Minibinder variants against a STAS/SEC14 domain protein

The target was a STAS/SEC14 domain-containing protein from Pseudoalteromonadaceae. Its binding site combined the C-terminal helix with the ends of two other helices and their adjoining loops.

Target sequence: MEFKNHYGSVSIITDGPIIIGQFSGNINARLVNDFAVDLKKHISALAGKPWAYISHSTQLLATTPDAERGFTHLFRALQGTNCIATAYMFSSSIVLNQMKRIIAQAQSPIQIMDCLFDDLDSAKAYVLKQLEFAEMAC

Starting binder, 91 residues in three helices: SAEEIFKRLLAVRRQMQQTFRQLSGAIDRAAAALNAPPSWSYFQVFDELKRRRKESGERQRIYEEIRALLPKLKRLLEANAALLKARAEAQ

Here is the predicted structure of the unmutated complex.
Amino acid sequence: MEFKNHYGSVSIITDGPIIIGQFSGNINARLVNDFAVDLKKHISALAGKPWAYISHSTQLLATTPDAERGFTHLFRALQGTNCIATAYMFSSSIVLNQMKRIIAQAQSPIQIMDCLFDDLDSAKAYVLKQLEFAEMAC
Amino acid sequence: SAEEIFKRLLAVRRQMQQTFRQLSGAIDRAAAALNAPPSWSYFQVFDELKRRRKESGERQRIYEEIRALLPKLKRLLEANAALLKARAEAQ
């Protein structure tokens, strides 16, 4: 489902165990909330199975301070789900710096510089490898 | 408490990320040592490494590294699942 306003947009798509968040433009707190609500529906559909998240945000320009706080809350909430792998696609240094603050404030264990990718196929390959290791260990 | 469960989840998730990085490095070295096709899954690389591990000391060392990391990852995945269940029951 896509949510948008005059300044930006967000949508979610899935590919098996992968949930992909697509962000474009300038993101406000309302769009973060709409995203969080829709994301929870997709997580519920996975029925507790291990899953992976990709932020497809190459067209993301910036977030507002209120949106940044909303993302912090969301990142904390995601740590209570069975998301075991994440990957990120950014093209803006402003956005990368915002995400570093969000990760730190959410006390997330994510090492963002280890999971940055230029294209979706590379991001997918990375998270699928983590999901495969989880299967191999069992 | 709910806060203690959350702190333990974060610690487990940090260790899982570290273990994934170590496994990725080891399996990539195994694929290189085996000249594995790029289309092979990690299952295929590890199965082939297991079959051919005695052909060189390098393959044997990589095999032993992966063998040590997989039980660690299993314990972390089990801890993660138990903590998620405990968090849900505390709500």

On the target, Lys129, Glu132, Phe133, Met136 and Ala137 lay along the C-terminal helix, while Arg76, Gln79 to Ile84, Gln107 and Pro109 made up much of the remaining site. All structures and binding effects described here were computed, and none was measured. Each design was made from, and compared with, the best binder so far, called the parent sequence. Mutations always refer to the binder.

Computationally, the binder carrying Arg87Phe in helix 3 bound more favorably than the starting sequence. Both side chains rested against target Gly80, and binder Arg13 lost a hydrogen bond to the backbone of target Cys83. A flat ring may have covered the exposed backbone at a glycine better than a flexible, charged chain. This design became the parent sequence.

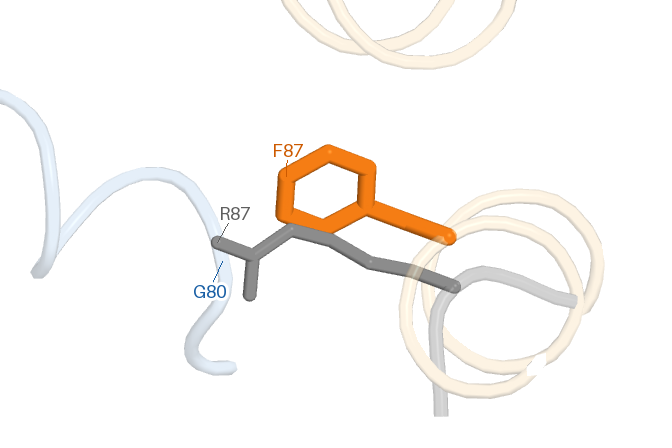
Arg87Phe beside target Gly80, with the old side chain in gray, the new one in orange and the target in blue. The close-ups each come from a single predicted structure, whose polar contacts are dashed; the text goes by what most predictions agree on, which may be fewer bonds.

For Phe20Asn in helix 1, the takeaway was that predicted binding deteriorated. Asparagine kept the ring's contacts with target Gln130 and Phe133 and added a hydrogen bond to Gln130. That bond probably could not repay the loss of a large nonpolar surface, and the mutation was dropped.

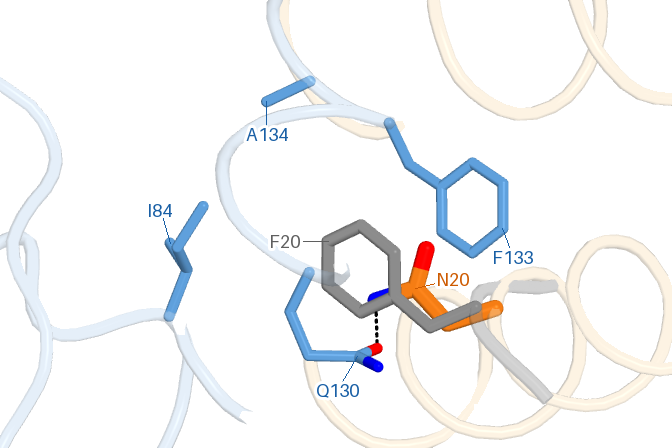
Phe20Asn with target Ile84, Gln130, Phe133 and Ala134.

Given Leu70Arg in helix 3, the binder was expected to bind far worse. Leucine had lain against target Met136 and Ala137, whereas arginine reached only Met136. Binder Phe43 also lost its backbone hydrogen bond to target Glu132, and binder Phe46 lost contact with target Met136. A charge in this nonpolar patch apparently disturbed helix 2 as well, so leucine stayed.

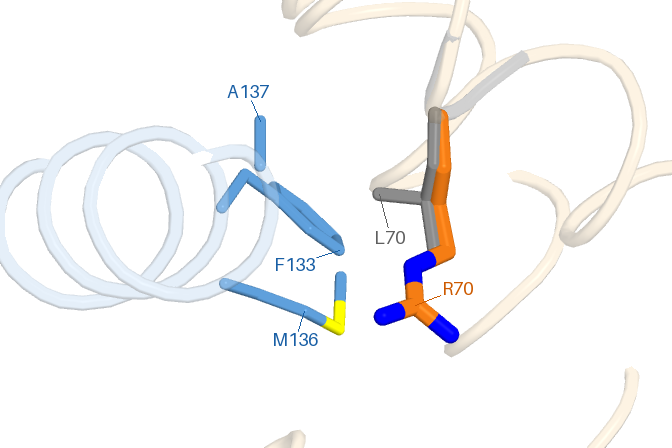
Leu70Arg with target Phe133, Met136 and Ala137.

Tyr42Pro, at the start of helix 2, was predicted to come out ahead of the parent sequence. Proline still touched target Glu132 and Phe133, but gave up tyrosine's contact with target Lys129 and its backbone hydrogen bond to Glu132. Binder Ser24 gained a hydrogen bond to that lysine. Proline often suits the first turn of a helix and may have steadied this one. The mutation was carried forward.

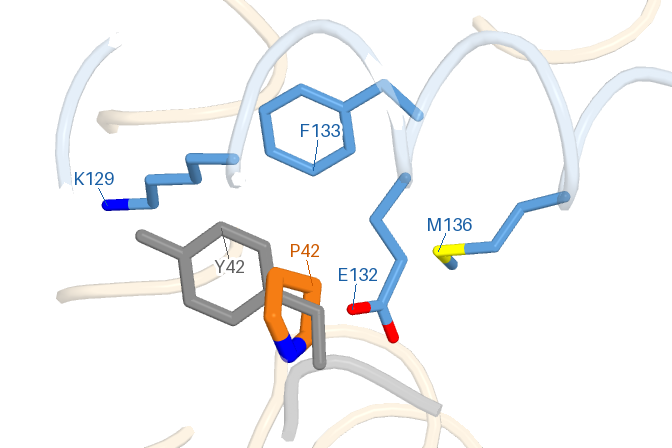
Tyr42Pro with target Lys129, Glu132, Phe133 and Met136.

In the calculations, the binder carrying Phe20Asp, Arg21Ile and Phe43Met bound less favorably than the parent sequence and was set aside. The aspartate stayed against target Gln130 and Phe133, the isoleucine lost arginine's salt bridge to target Asp114, and the methionine preserved the contacts with target Glu132 and Met136. Either a charge beside the target's ring or the missing salt bridge could have been costly.

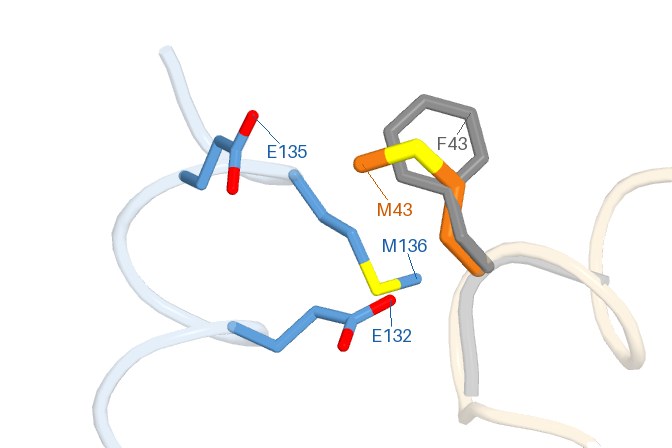
Phe43Met with target Glu132, Glu135 and Met136.

The upshot of Phe6Gln, Arg13Val and Phe46Met was that modelled binding deteriorated sharply. In helix 1, glutamine replaced the ring's packing against target Gln79 with a hydrogen bond. Valine still met target Pro109 but could not make arginine's hydrogen bonds to the backbone of target Gln79 and Thr81. In helix 2, methionine remained against target Met136, while nearby binder Ser41 lost its hydrogen bond to target Glu132. Losing the arginine was a plausible cause, though it was not isolated, and none of the mutations was kept.

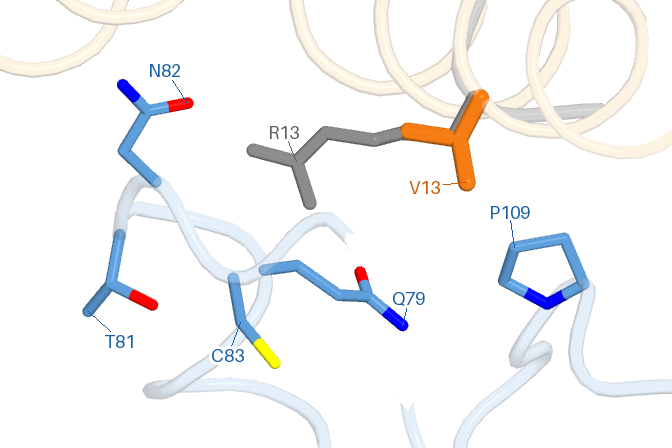
Arg13Val with target Gln79, Thr81, Asn82, Cys83 and Pro109.

With Phe6His, Phe43Val and Leu84Lys, the binder was expected to bind worse. Histidine added hydrogen bonds to target Arg76, Gln79 and the Gln107 backbone, and valine retained the contacts with target Glu132 and Met136. Lysine took leucine's place against target Gly80, Thr81 and Asn82, while binder Asn80 lost its hydrogen bond to that asparagine. The cost of stripping water from the new polar groups may have outweighed the added bonds. The parent sequence stood.

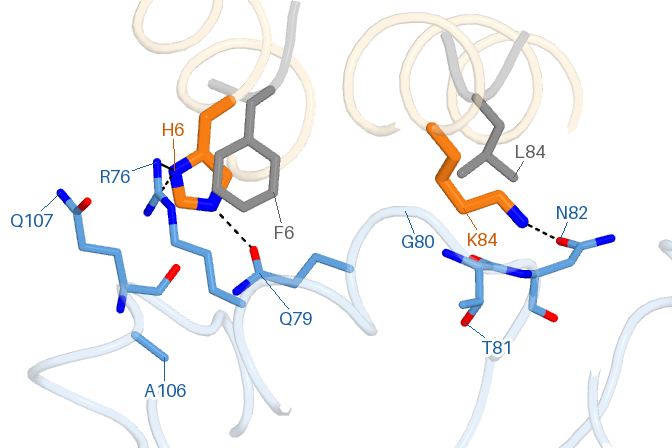
Leu84Lys and Phe6His with target Arg76, Gln79 to Asn82, and Gln107.

A design with Gln17Met, Leu23Tyr and Ser41Tyr was predicted to fall far behind the parent sequence. Methionine traded a hydrogen bond to the backbone of target Ile84 for contacts with target Pro109 and Ile110. In the binder's loop, Tyr41 only grazed target Glu132, to which serine had hydrogen bonded. Binder Tyr23 lay against target Lys129 and Phe133, and although binder Thr19 gained contact with that ring, binder Ser24, Ile27 and Pro42 all lost it. The added bulk may have spoiled the fit there, and the design was dropped.

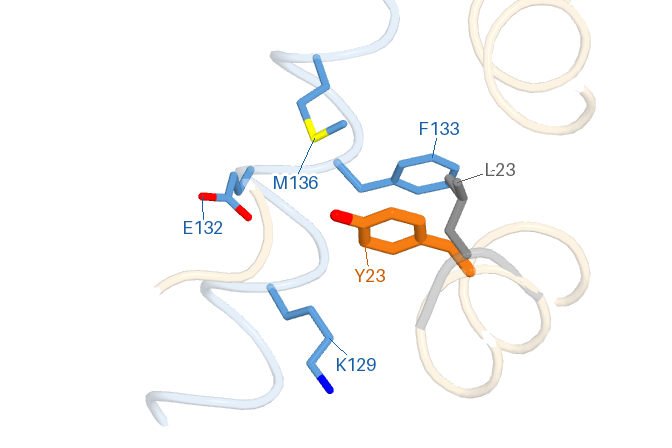
Leu23Tyr with target Lys129, Glu132, Phe133 and Met136.

Computationally, the binder carrying Leu10Asn, Gln17Arg and Phe43Arg bound comparably to the parent sequence, which was retained. Asparagine replaced leucine's packing with hydrogen bonds to target Gln79 and the Gln107 backbone. The hydrogen bond from binder position 17 moved from the backbone of target Ile84 to that of Pro109, and binder Arg43 kept its backbone bond to target Glu132. These exchanges were either minor or offset one another.

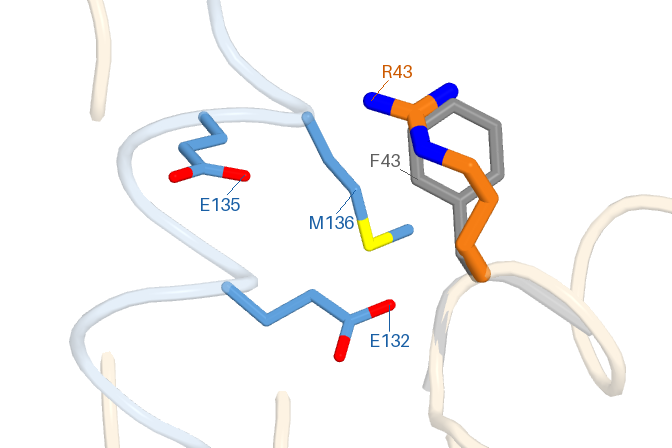
Phe43Arg with target Glu132, Glu135 and Met136.

For Leu84Ala in helix 3, the takeaway was that predicted binding held steady. Alanine still met target Gly80 and Thr81 but no longer reached Asn82, while binder Leu9 and Arg13 gained interactions with target Gln79. Leucine's bulk seemed dispensable, but this design did not replace the parent sequence.

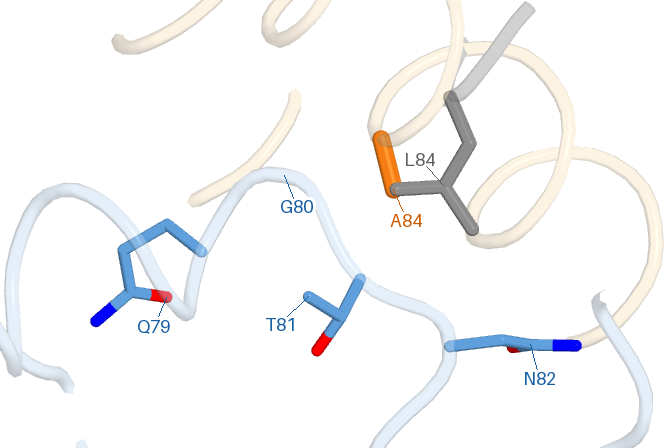
Leu84Ala with target Gln79, Gly80, Thr81 and Asn82.

Given Phe43Arg alone, the binder was expected to bind much as before. Arginine kept the backbone hydrogen bond to target Glu132 and the contact with target Met136, but lost the ring's packing against the glutamate. It formed no salt bridge despite that nearby acid, and was not adopted.

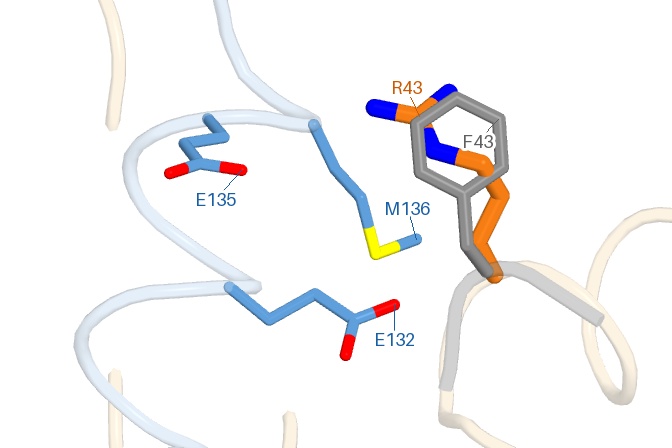
Phe43Arg beside target Glu132, Glu135 and Met136.

Phe43Trp was predicted to come out level with the parent sequence. The larger ring made the same contacts with target Glu132 and Met136, so its extra surface apparently found little to cover. Phenylalanine stayed.

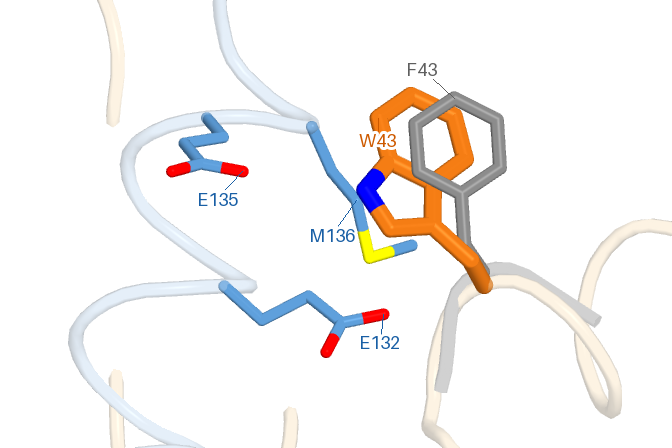
Phe43Trp with target Glu132, Glu135 and Met136.

As modelled, the binder carrying only Phe43Met bound about as well as the parent sequence and was not taken further. Methionine lost the packing against target Glu132 but preserved the backbone hydrogen bond to it and the contact with target Met136. This suggested that the earlier decline owed more to its companions, Phe20Asp and Arg21Ile.

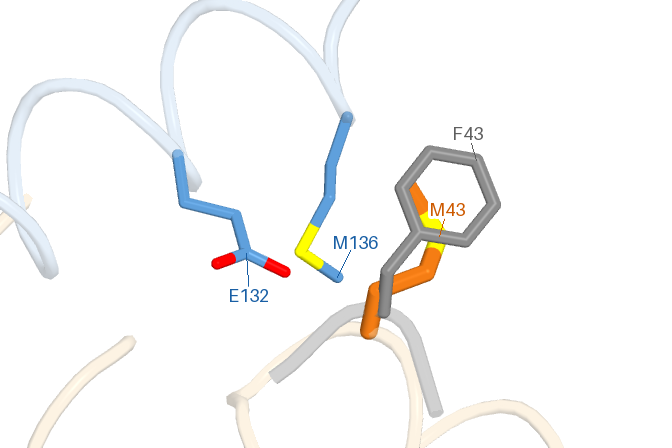
Phe43Met with target Glu132 and Met136.

The upshot of Phe6Leu, Leu10Gly and Leu84Ala was that predicted binding improved. Binder Leu6 reached target Gln107 as well as Gln79, whereas binder Gly10 gave up both and only brushed target Pro109. Alanine again lost contact with target Asn82. Elsewhere, binder Leu9 met target Gln79, binder Leu77 met target Ile84, and binder Phe87 exchanged target Gly80 for Arg76. Smaller side chains may have let helices 1 and 3 settle more snugly. Leu84Ala alone had been neutral, so the gain seemed to need at least one helix 1 mutation. All three entered the parent sequence.

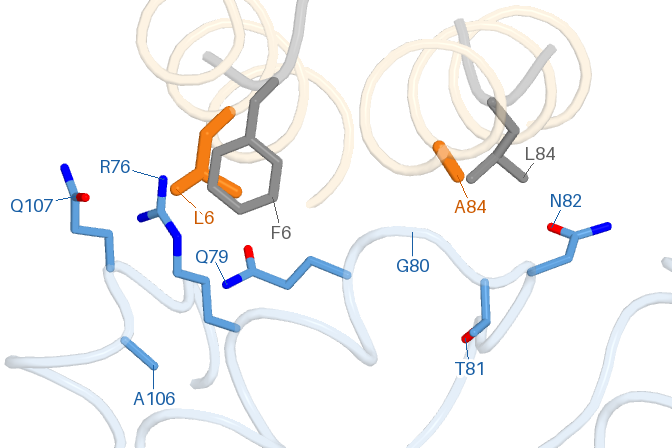
Leu84Ala and Phe6Leu with target Arg76, Gln79 to Asn82, and Gln107.

With Ser24Thr in helix 1, the binder was expected to bind about the same. Threonine touched target Lys129 but lost serine's hydrogen bond to it and the contact with target Phe133. Those interactions apparently counted for little here, and serine was retained.

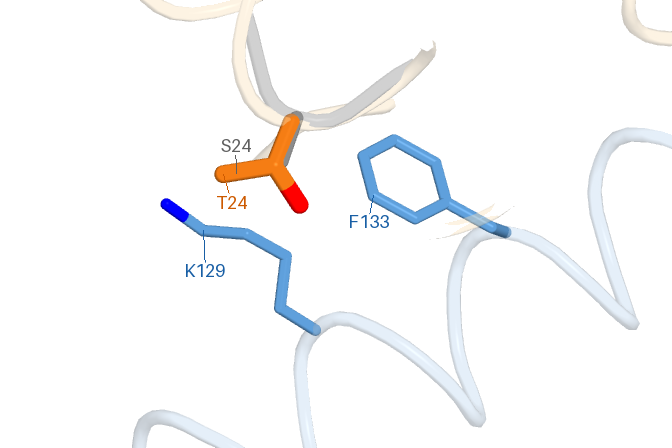
Ser24Thr with target Lys129 and Phe133.

Gln17Arg in helix 1 was predicted to come out even with the parent sequence. Glutamine had only skimmed target Ile84, Tyr126 and Gln130, whereas arginine hydrogen bonded to the backbone of target Pro109 and touched target Gln111. Fixing a long, well-hydrated side chain in place may have cancelled the benefit. The mutation was left out.

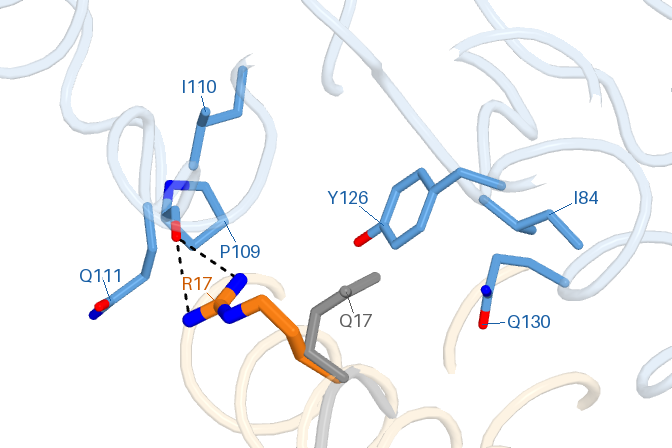
Gln17Arg with target Ile84, Pro109 to Gln111, Tyr126 and Gln130.

Computationally, the binder carrying Glu3Tyr, near the start of helix 1, bound comparably to the parent sequence. A salt bridge with target Arg76 gave way to a glancing contact with target Gln107. Salt bridges exposed to water often contribute little, which may have applied here. Glutamate stayed.

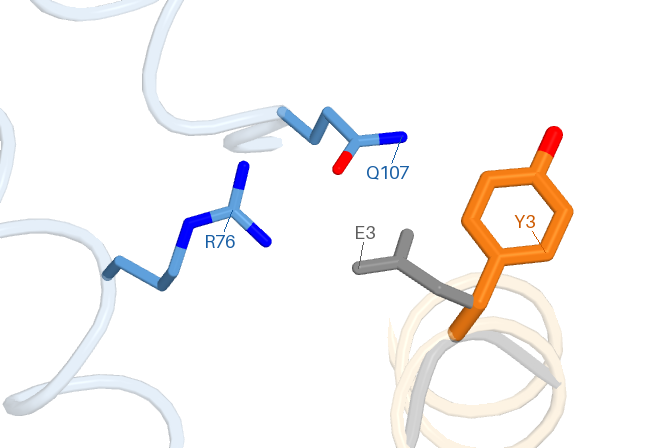
Glu3Tyr with target Arg76 and Gln107.

The best design overall combined Phe6Leu, Leu10Gly, Tyr42Pro, Leu84Ala and Arg87Phe. It was predicted to bind far better than the starting binder, with a confidently modelled interface.

Final sequence: SAEEILKRLGAVRRQMQQTFRQLSGAIDRAAAALNAPPSWSPFQVFDELKRRRKESGERQRIYEEIRALLPKLKRLLEANAALAKAFAEAQ

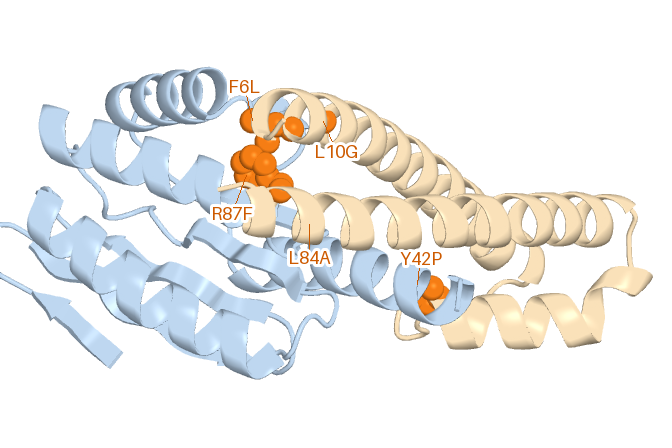
The final complex, with the target in pale blue, the binder in pale orange and side chains that differ from the start as orange spheres.

Overall, the predictions favored a nonpolar cover over target Phe133, Met136 and Ala137, supplied by binder Phe20, Leu23, Ile27, Phe46, Leu70 and Leu73. Single mutations supported hydrophobic side chains at binder positions 20 and 70, proline at 42 and phenylalanine at 87. Near target Gln79, Gly80 and Gln107, the favored arrangement was the smaller binder set of Leu6, Gly10 and Ala84. The hydrogen bonds from binder Arg13 and Ser41 looked worth keeping, though that evidence came from combined mutations. Binder position 43 accepted varied side chains while its backbone held target Glu132, and positions 3, 17 and 24 tolerated the single replacements tried. The predictions argued against polar or charged groups at binder positions 20 and 70, less certainly against extra bulk at 23 and 41, and against assuming that a new hydrogen bond would repay lost nonpolar packing.